# Side-chain substitutions in a minibinder against an ArsR family regulator

The target was a bacterial ArsR family transcriptional regulator: MGTYQEGLGALGDPTRRAIFERLGRGPCAVGELAAELPVSRPAVSQHLKVLVRVGLVTCEAVGTRRVYRLDPQGVDALRTYFEHFWTQALTGFSQAVEAPPREDNDT

The starting minibinder had 82 residues: SNLRPGETRRERRARLRVLLRELRRLLREYRAAARAARDGSEVFLIQLRVWVRVRRILERYGDDEAKRQFETPGVALFFAAQ

Here is the predicted structure of the unmutated complex.
């Protein structure tokens, strides 16, 4: 439960969100991310560390390079959390709005 | 009791029905886009974009109680960093 909050919080930063979005199109090394985004190579590396820490990204060695990719389990956990929350909140709200009005005074 | 200035109980109920209609429309749009999405990461990005729209509709039509029902600590942190 607490890790969902950290993951969502991490994606509040627009630069980190752009990195996350690029990784959605496929795995990428730091140099490729820095070439494609207006972000320095050290800043990209720092953002990736955060994304790894919160469980949204993994890193693996491919030859002499480190390649980053979205972690399907971490992303799916956040997606599922949102789906359940959204559905539950809307169901509760619709029941409250569509319930017959009561004749009580506000006093 | 969450009446706006000059608003009757009937007008508040009508306003909240508009809110409900807009939220249901957003849910339908989300589900259609999620079915067309390439993978779970794309679905998640769609969810984030939908939540920006949910927040704006809640500001326009909602009251404090409705806003609390549609917010988690994580969503609050996401918007604070915007």
């Amino acid at each position: 439960m607490g890790t969902y909050q950290e993951g969502l919080g991490a994606l509040g930063d627009p630069t980190r969100r752009a990195i996350f979005e690029r990784l959605g199109r496929g795995p990428c090394a730091v140099g490729e991310l820095a070439a494609e985004l207006p972000v320095s190579r050290p800043a990209v590396s720092q953002h990736l560390k955060v994304l790894v820490r919160v469980g949204l990204v993994t890193c693996e060695a491919v030859g002499t390079r480190r390649v980053y990719r979205l972690d399907p389990q971490g992303v799916d956990a956040l997606r599922t959390y949102f789906e359940h929350f959204w559905t539950q909140a809307l169901t509760g709200f619709s029941q409250a709005v569509e319930a017959p009005p009561r004749e009580d005074n506000d006093t | 009791s969450n009446l706006r200035p000059g608003e009757t109980r009937r007008e508040r109920r009508a306003r909240l029905r508009v809110l409900l209609r807009e939220l249901r429309r957003l849910l339908r749009e989300y589900r259609a886009a999620a079915r067309a999405a390439r993978d779970g990461s794309e679905v998640f990005l769609i969810q984030l974009r939908v939540w920006v729209r949910v927040r704006r509709i809640l500001e326009r039509y909602g009251d404090d109680e409705a806003k609390r029902q549609f917010e988690t600590p994580g969503v609050a942190l996401f918007f604070a960093a915007q």

The site was mostly helical and hydrophobic. Binder helix 1 lay along target W86, L90, F93 and V97, with salt bridges to target E83 and E98. Helix 2 covered target F20, L78, R79 and F82, helix 3 met target F93, and helix 4 reached target L11 and G12. All structures and binding effects described here were computed, with none measured experimentally.

Each variant was compared with the parent sequence, meaning the best design up to that point.

## The aromatic stretch and its borders

L27R+R49M, in binder helices 1 and 2, underperformed by a wide margin in silico. L27 had rested against target W86 and L90, while R49 had only grazed target E21. The variant could not be placed reliably on the target, so there were no new contacts to interpret, and neither substitution could be blamed individually.

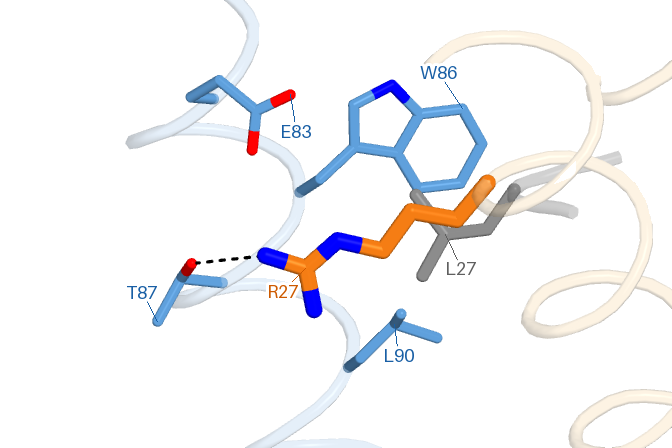
Binder L27R near target E83, W86, T87 and L90, with the old side chain in gray, the new one in orange and target residues in blue. Each close-up shows one of several predicted models, with close polar atoms joined by dashes; the text counts only contacts that most of the models share.

F70M, in binder helix 3, was predicted to bind worse. Phenylalanine had covered target A89, L90 and F93, whereas methionine touched F85 and A89. Binder W51 also lost its contact with target W86. A broad, rigid ring probably suited the L90/F93 surface better than a narrow, flexible chain.

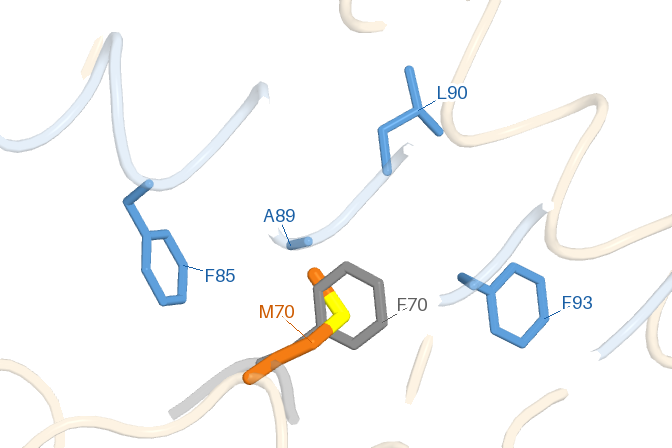
Binder F70M with target F85, A89, L90 and F93.

With V50L in binder helix 2, predicted binding was essentially unchanged. Valine had just brushed target W86. The longer leucine reached target F82, but binder L48 lost its own contact with that ring, so the packing may simply have been redistributed. Valine stayed.

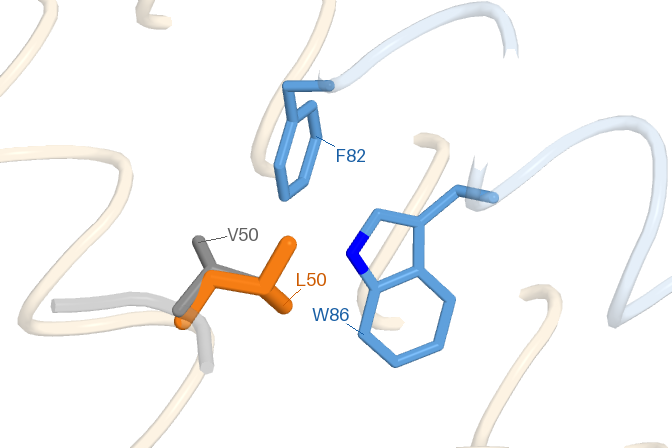
Binder V50L beside target F82 and W86.

S41W+G74W, in binder helices 2 and 4, weakened the modelled interaction. S41 had been in marginal contact with target G24, L70 and V75, as had G74 with target Q5, L8 and G9. No dependable arrangement emerged for the variant. Crowding by one or both tryptophans was plausible, but could not be confirmed.

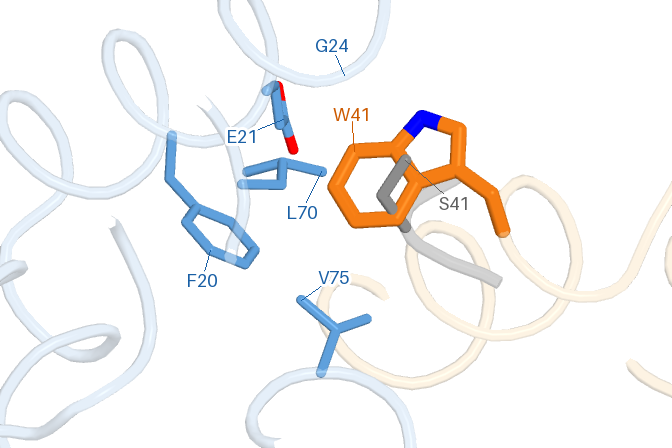
Binder S41W among target F20, E21, G24, L70 and V75.

## The middle of helix 1

L27D far outperformed the starting design in silico and became the parent sequence. Like leucine, the binder's aspartate lay against target W86 and L90, but it also formed a hydrogen bond to W86. Tryptophan, though largely hydrophobic, carries a ring NH that a carboxylate can pair with.

The surroundings shifted too. Binder Y30 and V50 replaced F44 and L48 against target F82, binder T72 gained a hydrogen bond to target Y81, and binder L23 left target L90. The gain could therefore have reflected both local chemistry and a different overall fit.

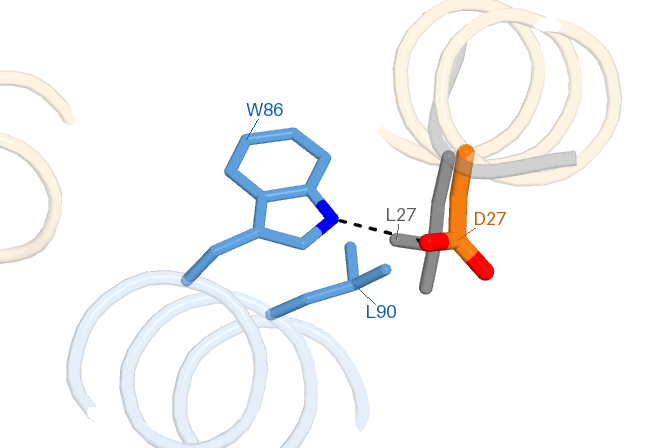
Binder L27D beside target W86 and L90.

Predicted binding was reduced by L23K, one turn earlier in the binder helix. Leucine had touched target F93, and lysine touched W86 and L90 as well. However, binder Q69 and F70 both lost contact with target F93, and F70 picked up target F85. The likely costs were a charge amid hydrophobic side chains and disturbed helix 3 packing.

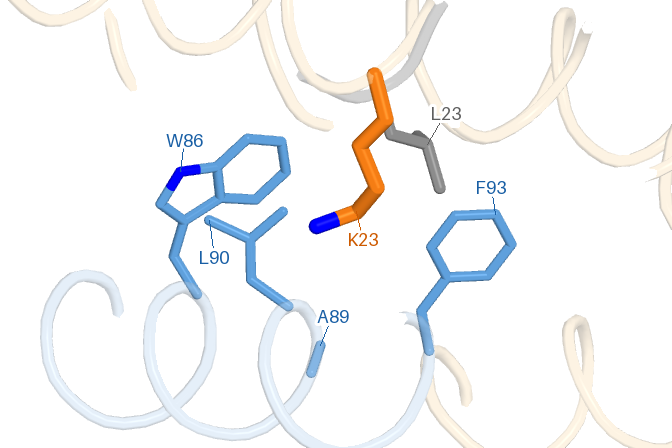
Binder L23K with target W86, A89, L90 and F93.

D27E performed about as well as the parent sequence in silico and was not adopted. The binder's glutamate still lay against target W86 and L90, but without the hydrogen bond. Meanwhile, binder R13 gained hydrogen bonds to the target backbone at V97 and A99, and binder L23 regained target L90. Either these compensated, or an acidic side chain mattered more than that particular bond.

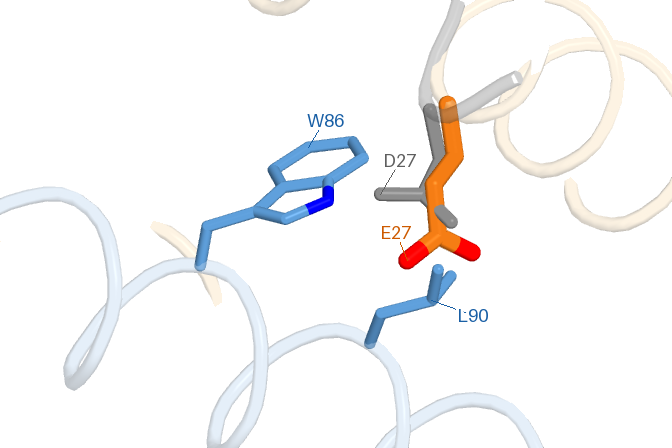
Binder D27E next to target W86 and L90.

## Helix 2 and the flanking contacts

S41A+F44V, both in binder helix 2, was predicted to bind better, and the pair entered the parent sequence. Alanine settled against target F20, where serine had made only glancing contacts nearby. Valine kept phenylalanine's contacts with target F20, L78 and R79 while giving up target L11 and V75, and binder L48 gained target R17.

Alanine favors helices and is less polar than serine, and less bulk at 44 may have let the helix seat more comfortably. Neither substitution was tested alone, so the credit belonged to the pair.

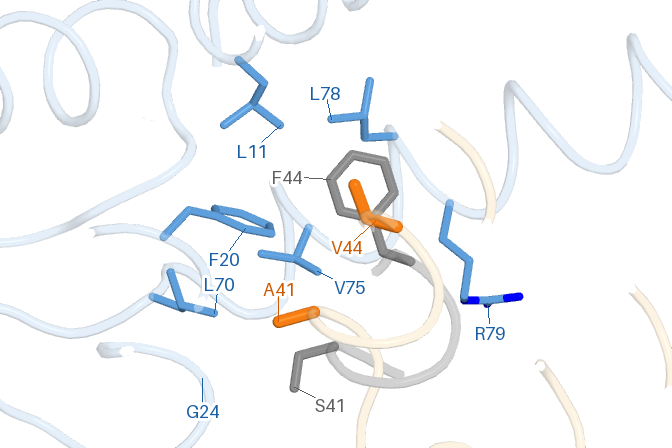
Binder S41A+F44V with target L11, F20, G24, L70, V75, L78 and R79.

The modelled interaction held steady with L19A+V54S, in binder helices 1 and 2. Alanine still touched target F93, and serine still touched target W86, suggesting that neither contact needed the larger side chain. The parent sequence was retained.

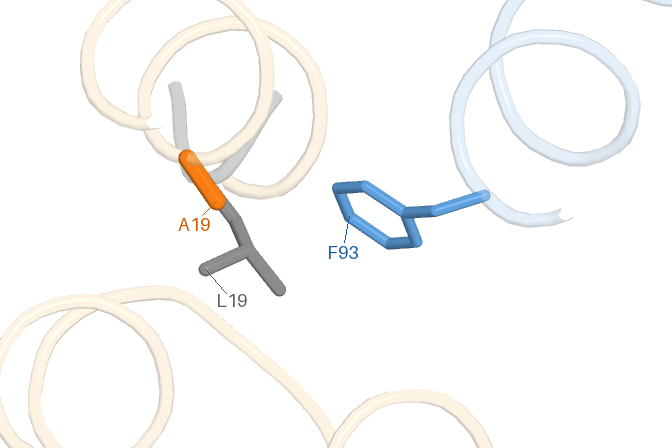
Binder L19A beside target F93.

Q69R+V75M, in binder helices 3 and 4, left predicted binding about the same. Arginine preserved the contact with target F93 and added a hydrogen bond to the backbone of target G92. Methionine rested on target L8, which valine had scarcely reached. The cost of ordering long, flexible chains may have offset these additions, and neither was kept.

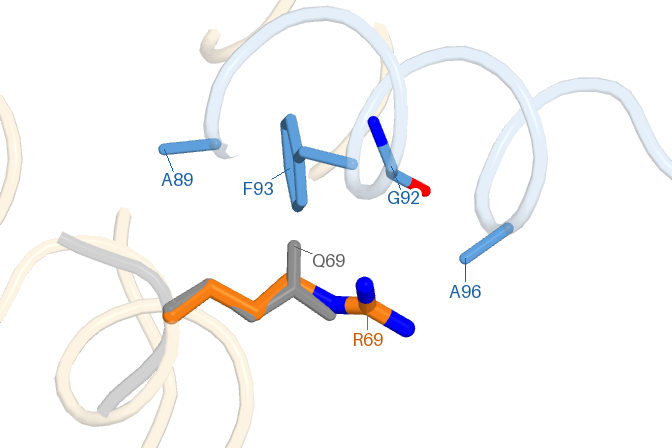
Binder Q69R near target A89, G92, F93 and A96.

V54S alone made no appreciable difference in silico and was not carried forward. Serine again took over the binder valine's contact with target W86. This supported the view that position 54 tolerated a small polar residue, even beside an aromatic ring.

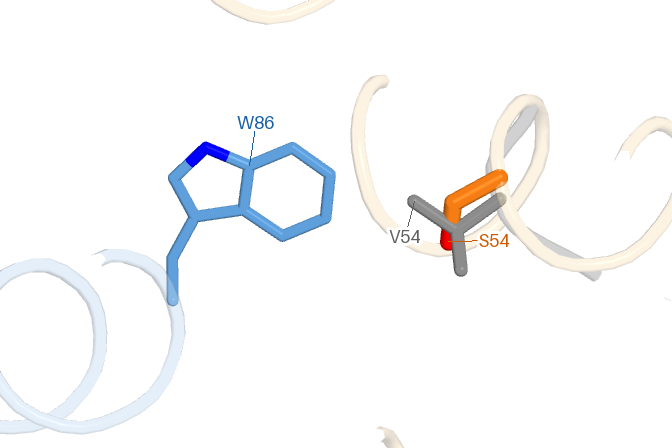
Binder V54S beside target W86.

D27W+V44I, in binder helices 1 and 2, underperformed in silico. Tryptophan spread onto target F82 and E83 in addition to W86 and L90, but lost the hydrogen bond to W86. Isoleucine added target V75 to valine's contacts, while binder Q47 stopped packing against target R79. Removing the acid at 27 or adding bulk at either position could have been responsible. Touching more of the target did not ensure a better prediction.

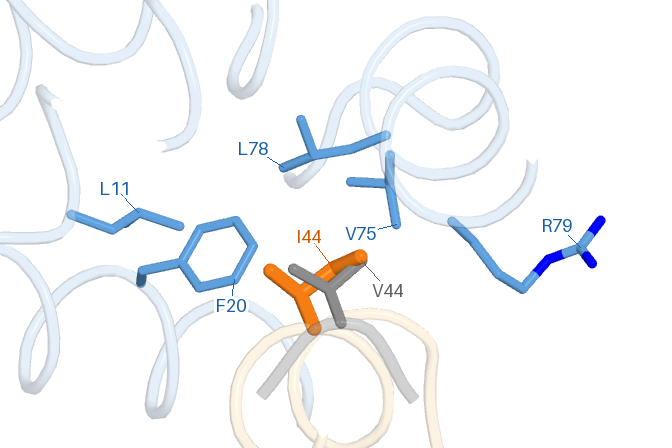
Binder V44I among target L11, F20, V75, L78 and R79.

G40L+E71I, in binder helix 2 and the loop after helix 3, was predicted to bind much like the parent sequence, which stayed in place. Glycine had hardly met target V75, whereas leucine lay against target V75, D76 and R79. Position 71 went from skimming target F85 to having no consistent partner, and binder P73 lost target Q5. Gains and losses may have cancelled.

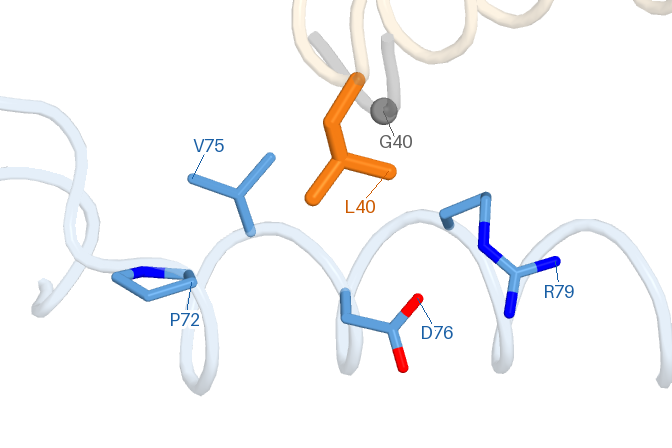
Binder G40L with target P72, V75, D76 and R79.

With L19A+W51L, in binder helices 1 and 2, the modelled interaction got stronger, and both substitutions were carried forward. Alanine maintained the contact with target F93. Tryptophan had touched target F82, F85 and W86; leucine kept the first two and reached target L8 in place of W86. Binder L26, Q69 and V75 gained contacts with target W86, G92 and F85, respectively.

Because L19A had appeared neutral alongside V54S, W51L was the likelier contributor, although it was never tested alone. A smaller hydrophobic side chain may have let its neighbors approach the target more closely.

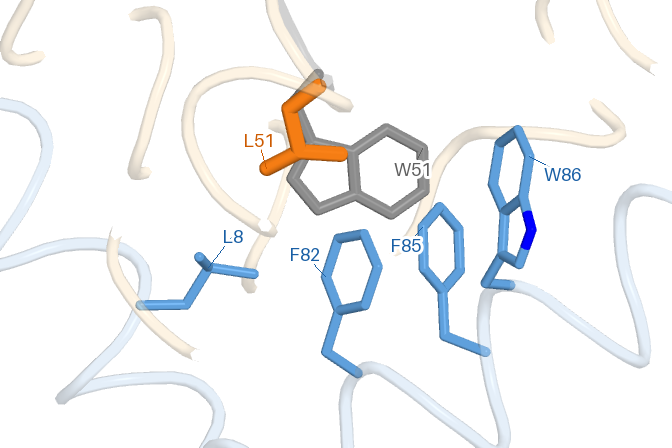
Binder W51L among target L8, F82, F85 and W86.

## Toward the target's C-terminal tail

Predicted binding was unchanged by R9V+R13D, early in binder helix 1, and the pair was left out. The arginines had touched target N105 and P101, respectively, while neither replacement made a lasting contact. These interactions with the target's tail apparently contributed little.

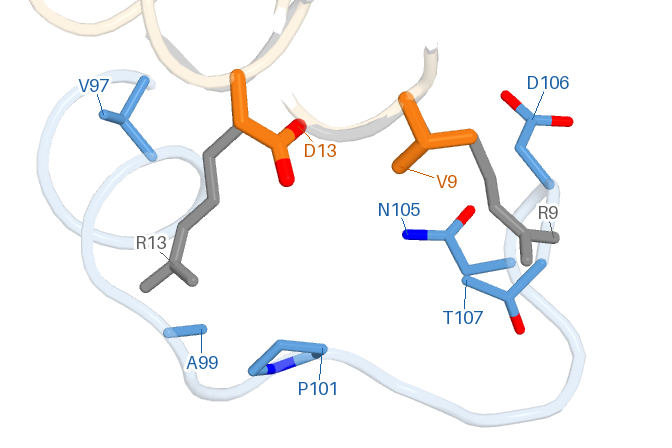
Binder R9V+R13D near target V97, A99, P101, N105, D106 and T107.

L26Y+A66Q, in binder helices 1 and 3, was predicted to bind worse. Tyrosine lost leucine's contact with target W86, while glutamine remained against target F93, as alanine had been. Binder L58 gained target F93, but binder Q69 and F70 lost target G92 and L90, respectively. One or both larger side chains may have disrupted the fit along this target helix.

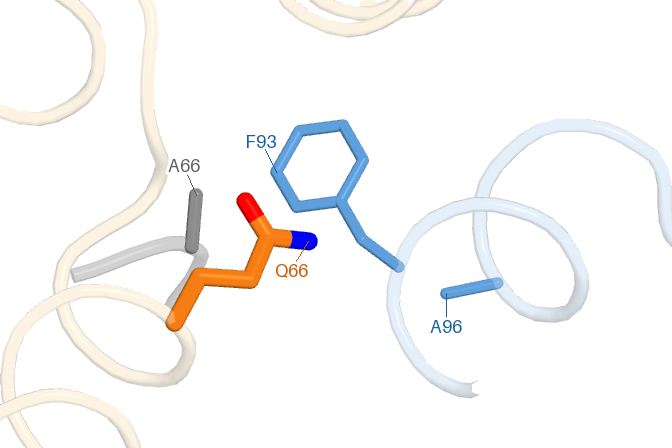
Binder A66Q beside target F93 and A96.

## The interface as a whole

The best design carried L19A+L27D+S41A+F44V+W51L. It far outperformed the start in silico, and its interface was predicted with confidence.

Its sequence was: SNLRPGETRRERRARLRVALRELRRLDREYRAAARAARDGAEVVLIQLRVLVRVRRILERYGDDEAKRQFETPGVALFFAAQ

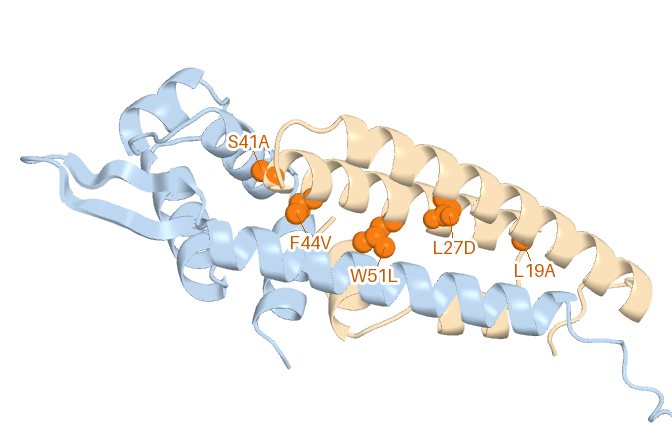
The final complex, with the target in pale blue, the binder in pale orange and side chains that differ from the start as orange spheres.

The predictions favored a hydrophobic binder face with a few well-placed polar groups. Binder L20, L23 and F70 gathered around target F93, and the variants supported leucine over lysine at 23 and an aromatic ring at 70. The clearest preference was for an acidic residue, aspartate or glutamate, at binder position 27 beside target W86. Binder R24 paired with target E98, and binder Y30 and R31 with target E83, although those positions were never varied.

On binder helix 2, the predictions favored modest nonpolar side chains: alanine at 41 together with valine at 44 against target F20, and probably leucine at 51 against target L8, F82 and F85. Binder positions 9, 13, 19 and 54 were tolerant of the replacements tried.

Besides L23K and F70M, the predictions argued against L27R+R49M and the bulkier pairs S41W+G74W, D27W+V44I and L26Y+A66Q. Overall, they favored side chains that fitted the target's aromatic surface without displacing their neighbors, and extra contacts alone were a poor guide.